The target was a DUF1488 domain-containing protein from Janthinobacterium, or possibly one domain of it. The site combined a helix, the loop following it, a loop and strand segment from earlier in the chain, and the amino terminus.

Target sequence: MPYEILRDSIALEQAGDAIRFHLSVFGVEKTCRITVTALRSLDQGQGGDLLVIFDTHRLRIGQRAFSYLSRDLLVSGVVLRALDF

The binder was an antibody Fv with a heavy chain (HC) and a light chain (LC), each numbered sequentially here.

Starting sequences: VH: EVQLQESGPSLVKPSQTLSLTCSVTGDSIRIFVWSWIRKFPGNKLEYMGYILLNGKTYYHPSLKSRISITRDTSKNQYYLQLNSVTTEDTATYYCASIQTFVWGAGTTVTVSS VL: DIVLTQSPATLSVTPGDSVSLSCRASQSVDEFLHWYQQKSHESPRLLIKYANELASGIPSRFSGSGSGTDFTLSINSVETEDFGMYFCQQFLSTPFTFGGGTKLEIK

The two are predicted to dock like this:
Amino acid sequence: MPYEILRDSIALEQAGDAIRFHLSVFGVEKTCRITVTALRSLDQGQGGDLLVIFDTHRLRIGQRAFSYLSRDLLVSGVVLRALDF
Amino acid sequence: EVQLQESGPSLVKPSQTLSLTCSVTGDSIRIFVWSWIRKFPGNKLEYMGYILLNGKTYYHPSLKSRISITRDTSKNQYYLQLNSVTTEDTATYYCASIQTFVWGAGTTVTVSS
Amino acid sequence: DIVLTQSPATLSVTPGDSVSLSCRASQSVDEFLHWYQQKSHESPRLLIKYANELASGIPSRFSGSGSGTDFTLSINSVETEDFGMYFCQQFLSTPFTFGGGTKLEIK
């Protein structure tokens, strides 16, 4: 695979407003975030645990981040918002 | 701007090793993946594999037992070795960069006795 | 492996015609599909990246559409320099794969 979410990097941020994760893109590690709003939108408002929602949609989240980061690997990372889905 | 150029023999005998060099000139700062691609007679393209800046490789499963992609960063060169060739390995070979979409001019290799 | 099926295999047209070339993937490649043009004795030239983004230096008569499994390359008013081979390529999943090509030829 040309990209991979590094599972040990997945964490809810202290402010509780996003999940941080690292993405390897062609072997280059990037620090990414997905907002709570985006996660709730993916879950269609069911109100589940944010880390469970992330894992349920992990492939789609990774593909979205890969889309932005594969265009320019000099960019340090991406913040995924609800509009990115 | 970046430029890629393949070099190596145009004729290889069956059972021998095909060895090609990709020489890179110009601004390669945005290139993180170095690829080898070949085009068979009849216009079928095959992505053979790649090497990353960190030295990790990916090889097409059908070639995995016979292919090696290596690099010499001090010379800005990337190499293809394909062992135990047959006439079915006759093709035009390209080096290419995924990030910049730049392809070399290609080099035609014929495998025949 | 993700198989890309291009149709038609050959498309015969008169300059000035508008045409559409199809690429169908055996499973979703989302937006991770490129279109290349290759003329005789030349290396492939990128036309469209990420399904619908026109590459630098490519005339605006070329456009791409689609997502997932069904992709289209459109050429509005074909010019004589457009005759040649057209390939789609997916880069979502290894092995990266190419379609079998569409030959655009003069009628």

All structures were computed, and the outcomes came from predicted interface scores rather than measured affinities.

Initially, the LC covered the target helix, with D30, E31 and E53 pairing with its arginines and F32, Y50 and F91 lying along it. The HC mainly met the target's hydrophobic F26, V28, L73 and L74. Each variant was made from, and compared with, the best design so far, called the parent.

LC F32W/L92V/S93Q/F96L was far less likely to bind, by the model. In CDR-L1, W32 kept the phenylalanine's contacts with target Q63, F66 and S67, but neighbouring LC E31 lost its bonds to target S67 and R71. In CDR-L3, V92 only grazed target Q63, Q93 remained peripheral, and L96 shifted from target P2 and F26 to M1. The larger indole may have disturbed the fit along the helix, though no mutation was isolated.

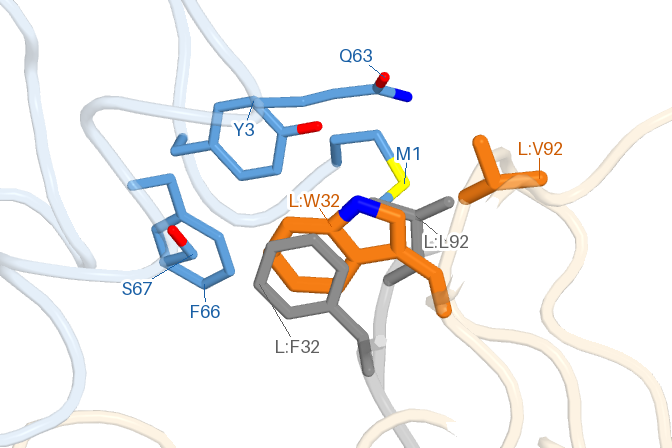
LC F32W and L92V are shown with target M1, Y3, Q63, F66 and S67, with old side chains gray, new ones orange and target residues blue. These views use one predicted model apiece and draw its polar contacts as dashes; the description keeps to bonds found in a majority of the models.

With HC V33Y, in CDR-H1, predicted binding was reduced. Tyrosine lay against target F26 as valine had, but HC I98 lost its contact with that ring. The bulkier residue probably crowded a space shared by several side chains.

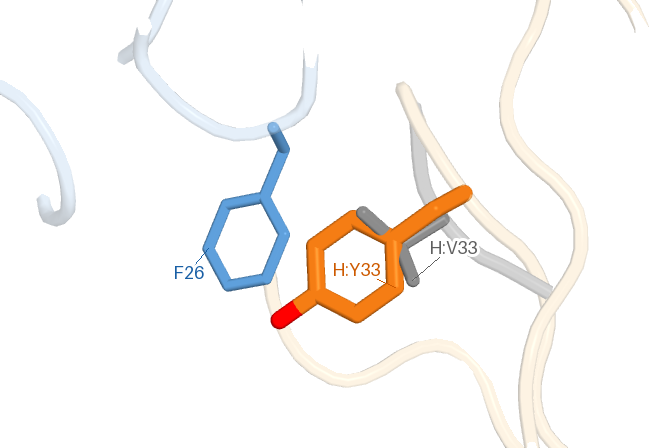
HC V33Y is shown beside target F26.

HC R30T/F32W/V33R/L52V was inferior by the score. T30 gave up the arginine's salt bridge to target D72 and contact with L74, while W32 only brushed the hydrophobic patch that phenylalanine had covered. R33 and V52 still met target F26, but HC I98 again lost it. This was consistent with crowding by a large residue at HC 33, although the other mutations could have contributed.

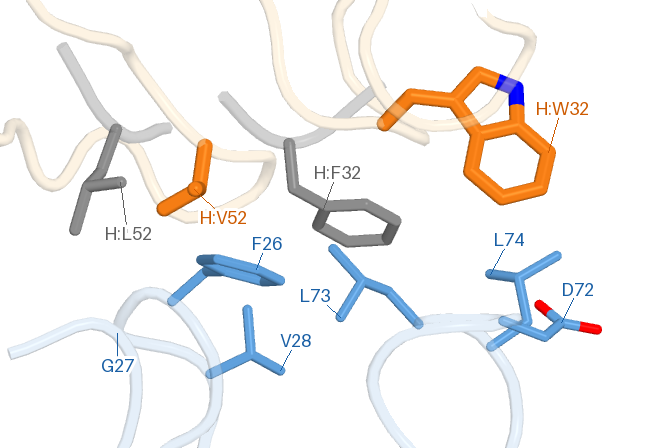
HC F32W and L52V are shown with target F26, G27, V28, D72, L73 and L74.

LC Y50L, in CDR-L2, sharply reduced predicted binding. The parent's tyrosine hydrogen-bonded to target S70 and rested against R71, whereas the variant could not be placed reliably on the target. Leucine has neither a hydroxyl nor a flat ring, and either loss may have mattered.

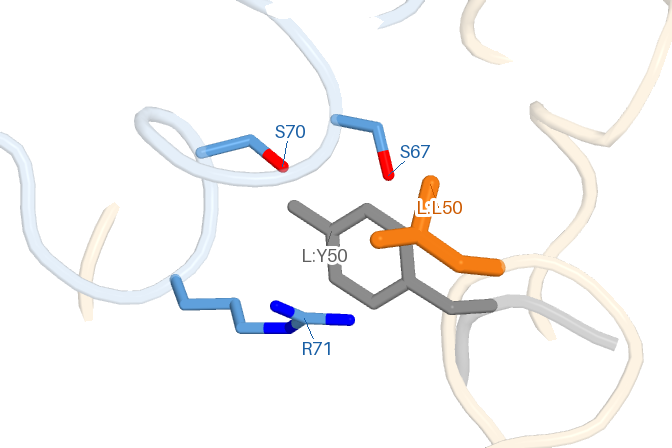
LC Y50L is shown with target S67, S70 and R71.

HC R30Q/F32N with LC D30S/F96L left predicted binding essentially unchanged. Both HC residues disengaged from the target, LC S30 lost the aspartate's salt bridge to target R64, and LC L96 only skimmed target P2. HC Q99 gained a hydrogen bond to the backbone of target S70. Unless that bond compensated for a great deal, the lost contacts were less important than they looked. The starting design remained the parent.

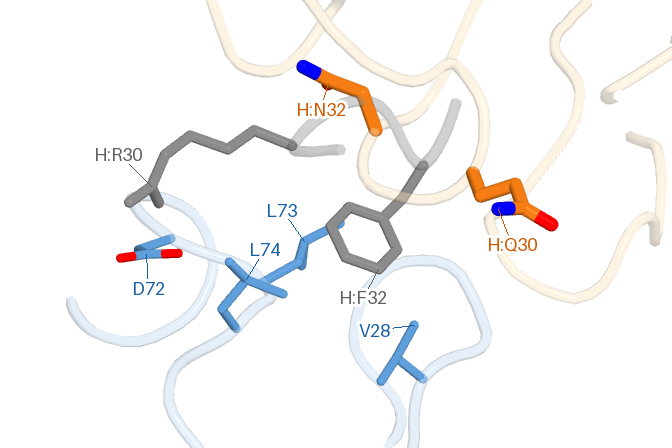
HC F32N and R30Q are shown with target V28, D72, L73 and L74.

For HC L52N, in CDR-H2, the score was about level with the parent's. Leucine's packing against target F26 gave way to a hydrogen bond with that residue's backbone, and nearby hydrophobic contacts were redistributed among HC residues. The position apparently accepted either chemistry, and the mutation was not kept.

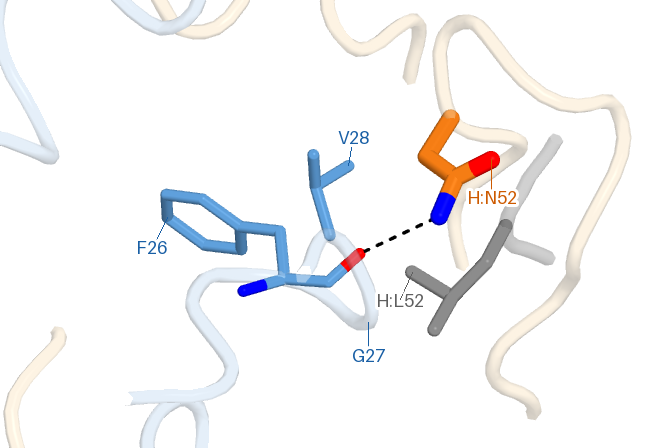
HC L52N is shown with target F26, G27 and V28.

LC T94D, in CDR-L3, improved predicted binding. Aspartate retained the threonine's hydrogen bond to the backbone of target M1, and HC Y50 gained contact with target F26. A carboxylate may suit the positively charged amino terminus, although the contacts did not establish this. The variant became the parent.

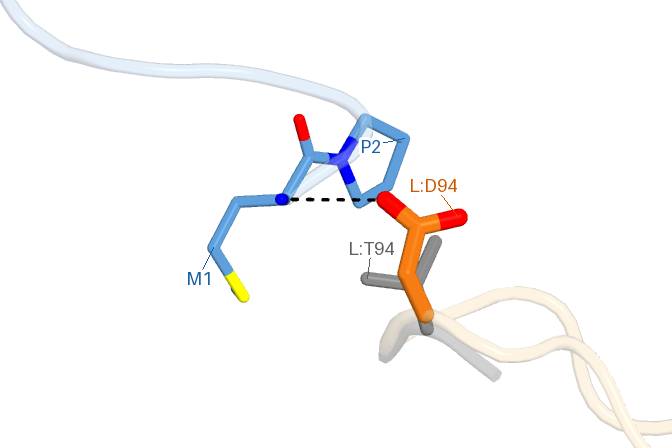
LC T94D is shown with target M1 and P2.

HC R30P/N54F/I98V with LC D94E was far inferior by the score. HC P30 touched target L74 but could not pair with D72, HC F54 found no stable partner, and the shorter HC V98 nearly lost target F26. LC E94 kept the backbone bond to target M1 and added packing against M1 and P2. Weaker coverage of F26 or a loop constrained by proline could have been responsible, so glutamate itself could not be judged.

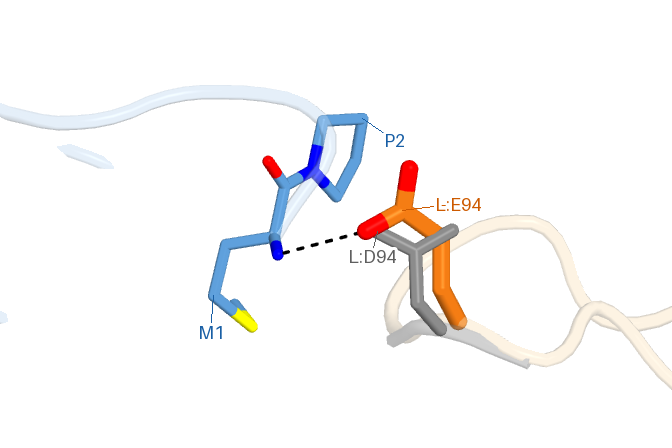
LC D94E is shown with target M1 and P2.

Combining HC R30L/N54G with LC F32Y/D94N made binding much less likely, by the model. No dependable complex emerged from which to read new contacts. The mutations removed the charges facing target D72 and M1, made CDR-H2 potentially more flexible, and added a hydroxyl to the ring lying on the target helix. Their effects could not be separated.

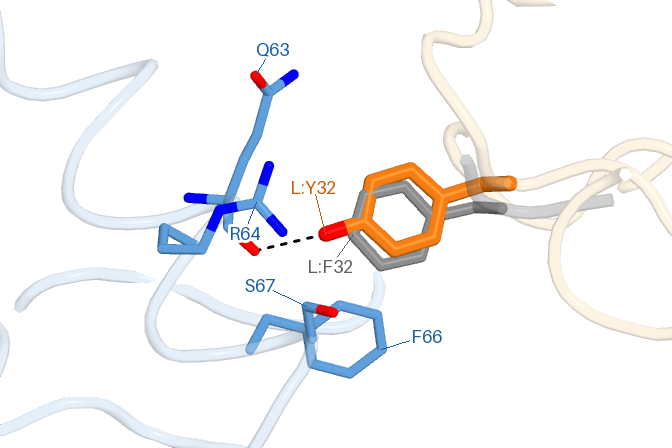
LC F32Y is shown with target Q63, R64, F66 and S67.

HC F101L, in CDR-H3, made no appreciable difference to predicted binding. Neither side chain made lasting contact with the target, so this exchange of hydrophobic residues probably left the interface alone. It was not carried forward.

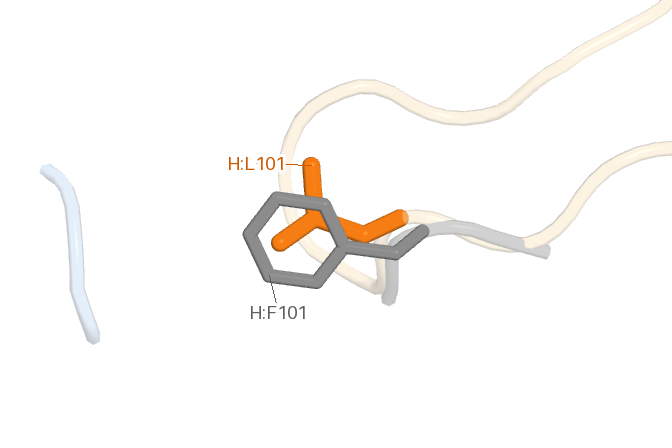
HC F101L is shown, with no target residue close enough to be drawn.

Predicted binding fell steeply for LC F32D/Y50D/S93Y/F96M. The model found no convincing placement. In the parent, LC F32 and Y50 covered the target helix, F96 met target P2 and F26, and S93 was marginal. Aspartates might seem suited to a helix bearing arginines, but here they replaced broad aromatic surfaces, a plausible cause given the result with LC Y50L.

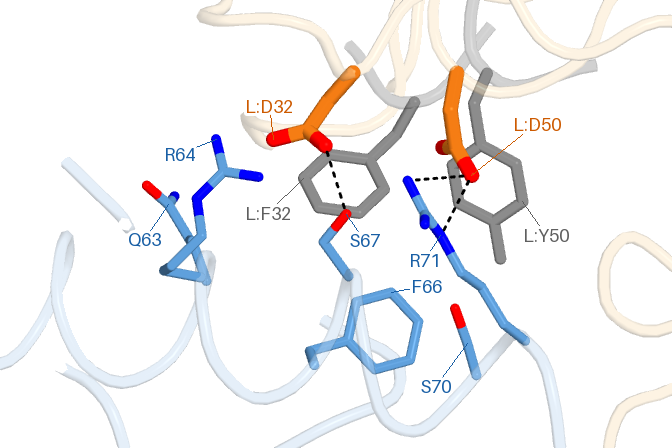
LC F32D and Y50D are shown with target Q63, R64, F66, S67, S70 and R71.

HC L53K/K56S with LC D30I/L92M was superior by the score. Neither HC position held a steady target contact before or after. LC D30, which in this parent only grazed target Q63 and R64, became an isoleucine packed against Q63, while LC M92 loosened the leucine's contact with that residue. HC I29 gained contact with target L74, and LC E31 lost its salt bridge to target R71. Nonpolar packing at LC 30 may have been worth more than a poorly engaged charge, but the gain belonged to the whole set. All four mutations passed into the new parent.

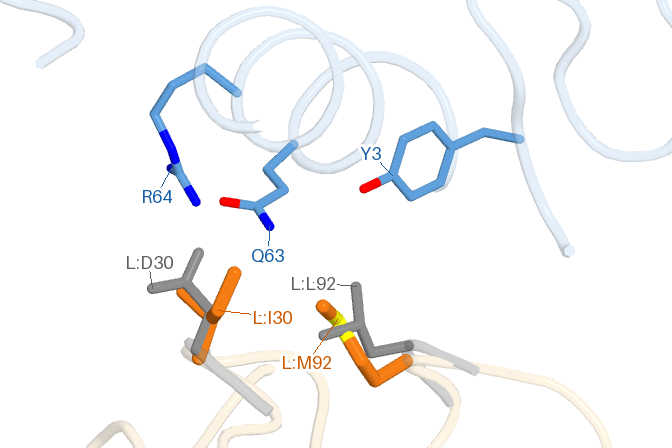
LC L92M and D30I are shown with target Y3, Q63 and R64.

HC F32M/I98F with LC F32W/Y50S was much less likely to bind, by the model. Its position on the target was too uncertain to interpret. The HC mutations altered residues that had covered target F26, V28, L73 and L74, while the LC mutations changed both rings that had met target S67 and S70. Losing LC Y50 might have been enough, as it had been with leucine.

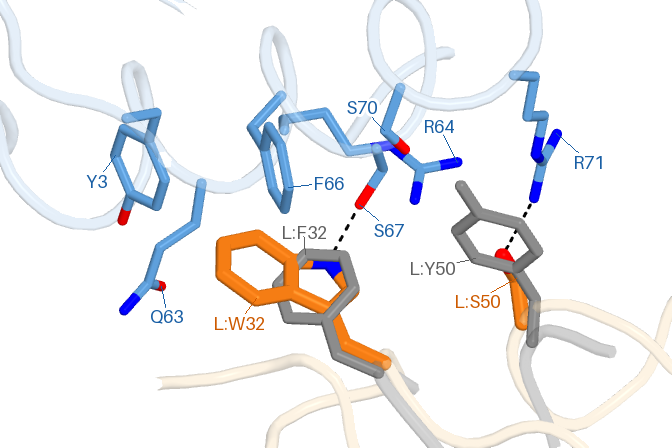
LC F32W and Y50S are shown with target Y3, Q63, R64, F66, S67, S70 and R71.

With HC I29V, in CDR-H1, predicted binding was effectively unchanged. The shorter valine scarcely reached target L74, and HC Y50 regained contact with target F26. The L74 contact thus appeared minor or easily offset, and the parent was retained.

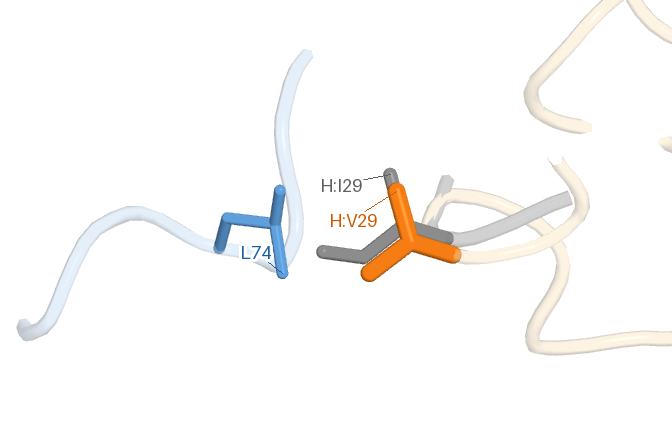
HC I29V is shown beside target L74.

LC E31Y, in CDR-L1, greatly reduced predicted binding. Glutamate had formed a salt bridge with target R64 and a hydrogen bond with S67. Tyrosine lay against both and hydrogen-bonded to R64, but carried no charge. Covering the same residues apparently did not replace the ion pair and the bond to serine.

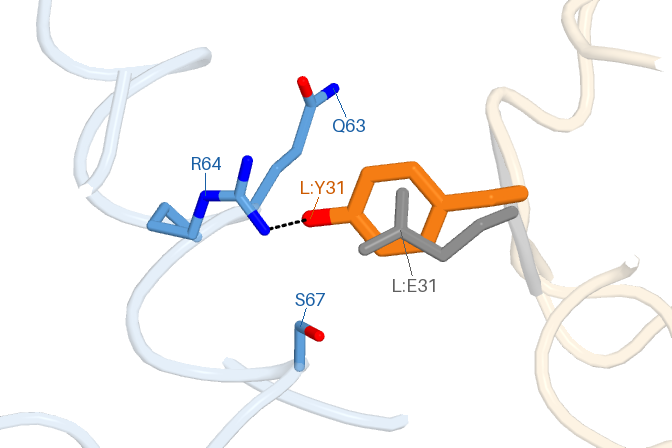
LC E31Y is shown with target Q63, R64 and S67.

The score placed HC N54S/Q99N with LC I30D/F91Q far below the parent. HC S54 lost a faint contact with target G27, and HC N99 still met target L73. LC D30 and Q91, however, retained only traces of the packing against target Q63 and F66, respectively. Since aspartate at LC 30 had served in earlier parents, the lost ring at LC 91 was a reasonable suspect, though it was not tested alone.

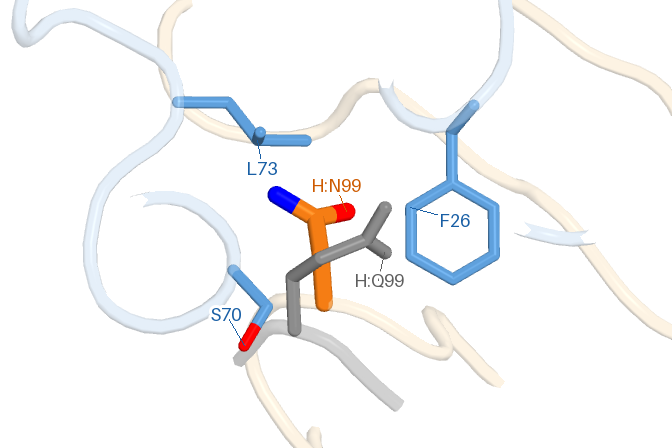
HC Q99N is shown with target F26, S70 and L73.

LC F32E made binding far less likely, by the model. Glutamate still touched target F66 and S67 and hydrogen-bonded to S70, but no longer packed against Q63. Meanwhile LC E31 lost its bond to target S67, and LC Y50 its bond to S70. The phenyl ring probably both covered the helix and kept these neighbours in position.

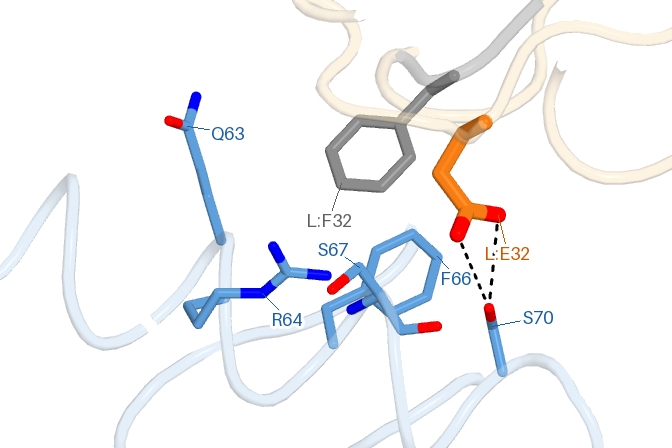
LC F32E is shown with target Q63, R64, F66, S67 and S70.

For LC E31D, predicted binding was severely reduced. Aspartate preserved the charge but, being one methylene shorter, hardly reached target R64 or S67, and both the salt bridge and the hydrogen bond disappeared. Together with the tyrosine variant, this suggested that the position needed reach as well as charge.

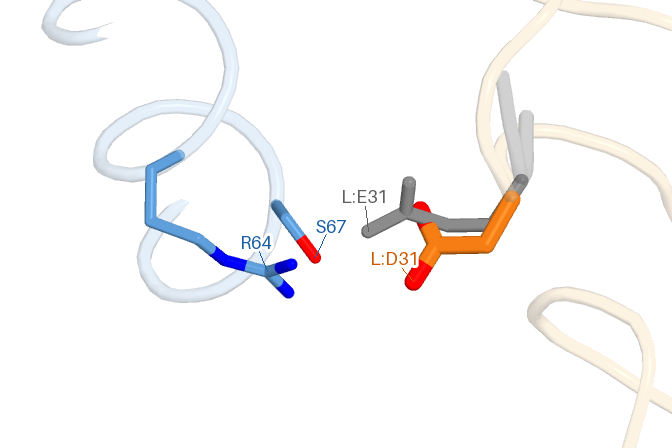
LC E31D is shown with target R64 and S67.

The best design overall carried HC L53K/K56S and LC D30I/L92M/T94D. It was far superior to the starting design by the score, and its interface was predicted with confidence.

Final sequences: VH: EVQLQESGPSLVKPSQTLSLTCSVTGDSIRIFVWSWIRKFPGNKLEYMGYILKNGSTYYHPSLKSRISITRDTSKNQYYLQLNSVTTEDTATYYCASIQTFVWGAGTTVTVSS VL: DIVLTQSPATLSVTPGDSVSLSCRASQSVIEFLHWYQQKSHESPRLLIKYANELASGIPSRFSGSGSGTDFTLSINSVETEDFGMYFCQQFMSDPFTFGGGTKLEIK

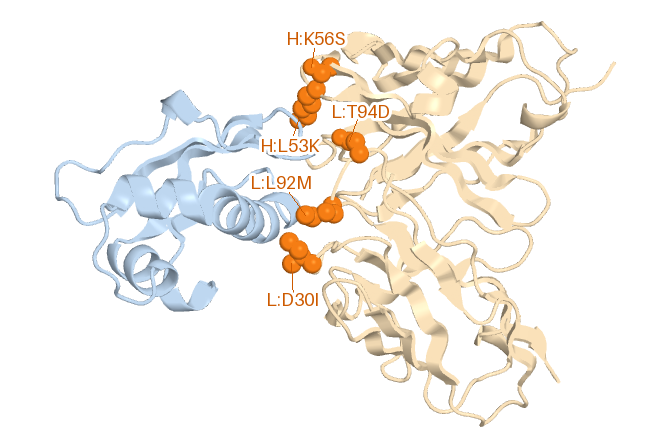
The whole final complex is shown with the target pale blue, the binder pale orange and the side chains that differ from the start as orange spheres.

The predictions favored, above all, a precise LC fit to the target helix: glutamate at LC 31 to reach R64 and S67, phenylalanine at LC 32 across Q63, F66 and S67, and tyrosine at LC 50 against S70 and R71. Aspartate at LC 94, beside the target's amino terminus, was preferred to threonine. Phenylalanine at LC 91 against target F66 and isoleucine at LC 30 against target Q63 were supported only by combined mutations. Around target F26, the model preferred a compact valine at HC 33 that left room for HC I98, while HC 52 could be polar or nonpolar. Contacts from HC 29, 30 and 32 to the target's D72 to L74 loop appeared more negotiable. The changes to avoid were added bulk at HC 33, a shorter or uncharged residue at LC 31, and loss of the aromatic rings at LC 32 and 50, even for acidic side chains that seemed to complement the target's arginines.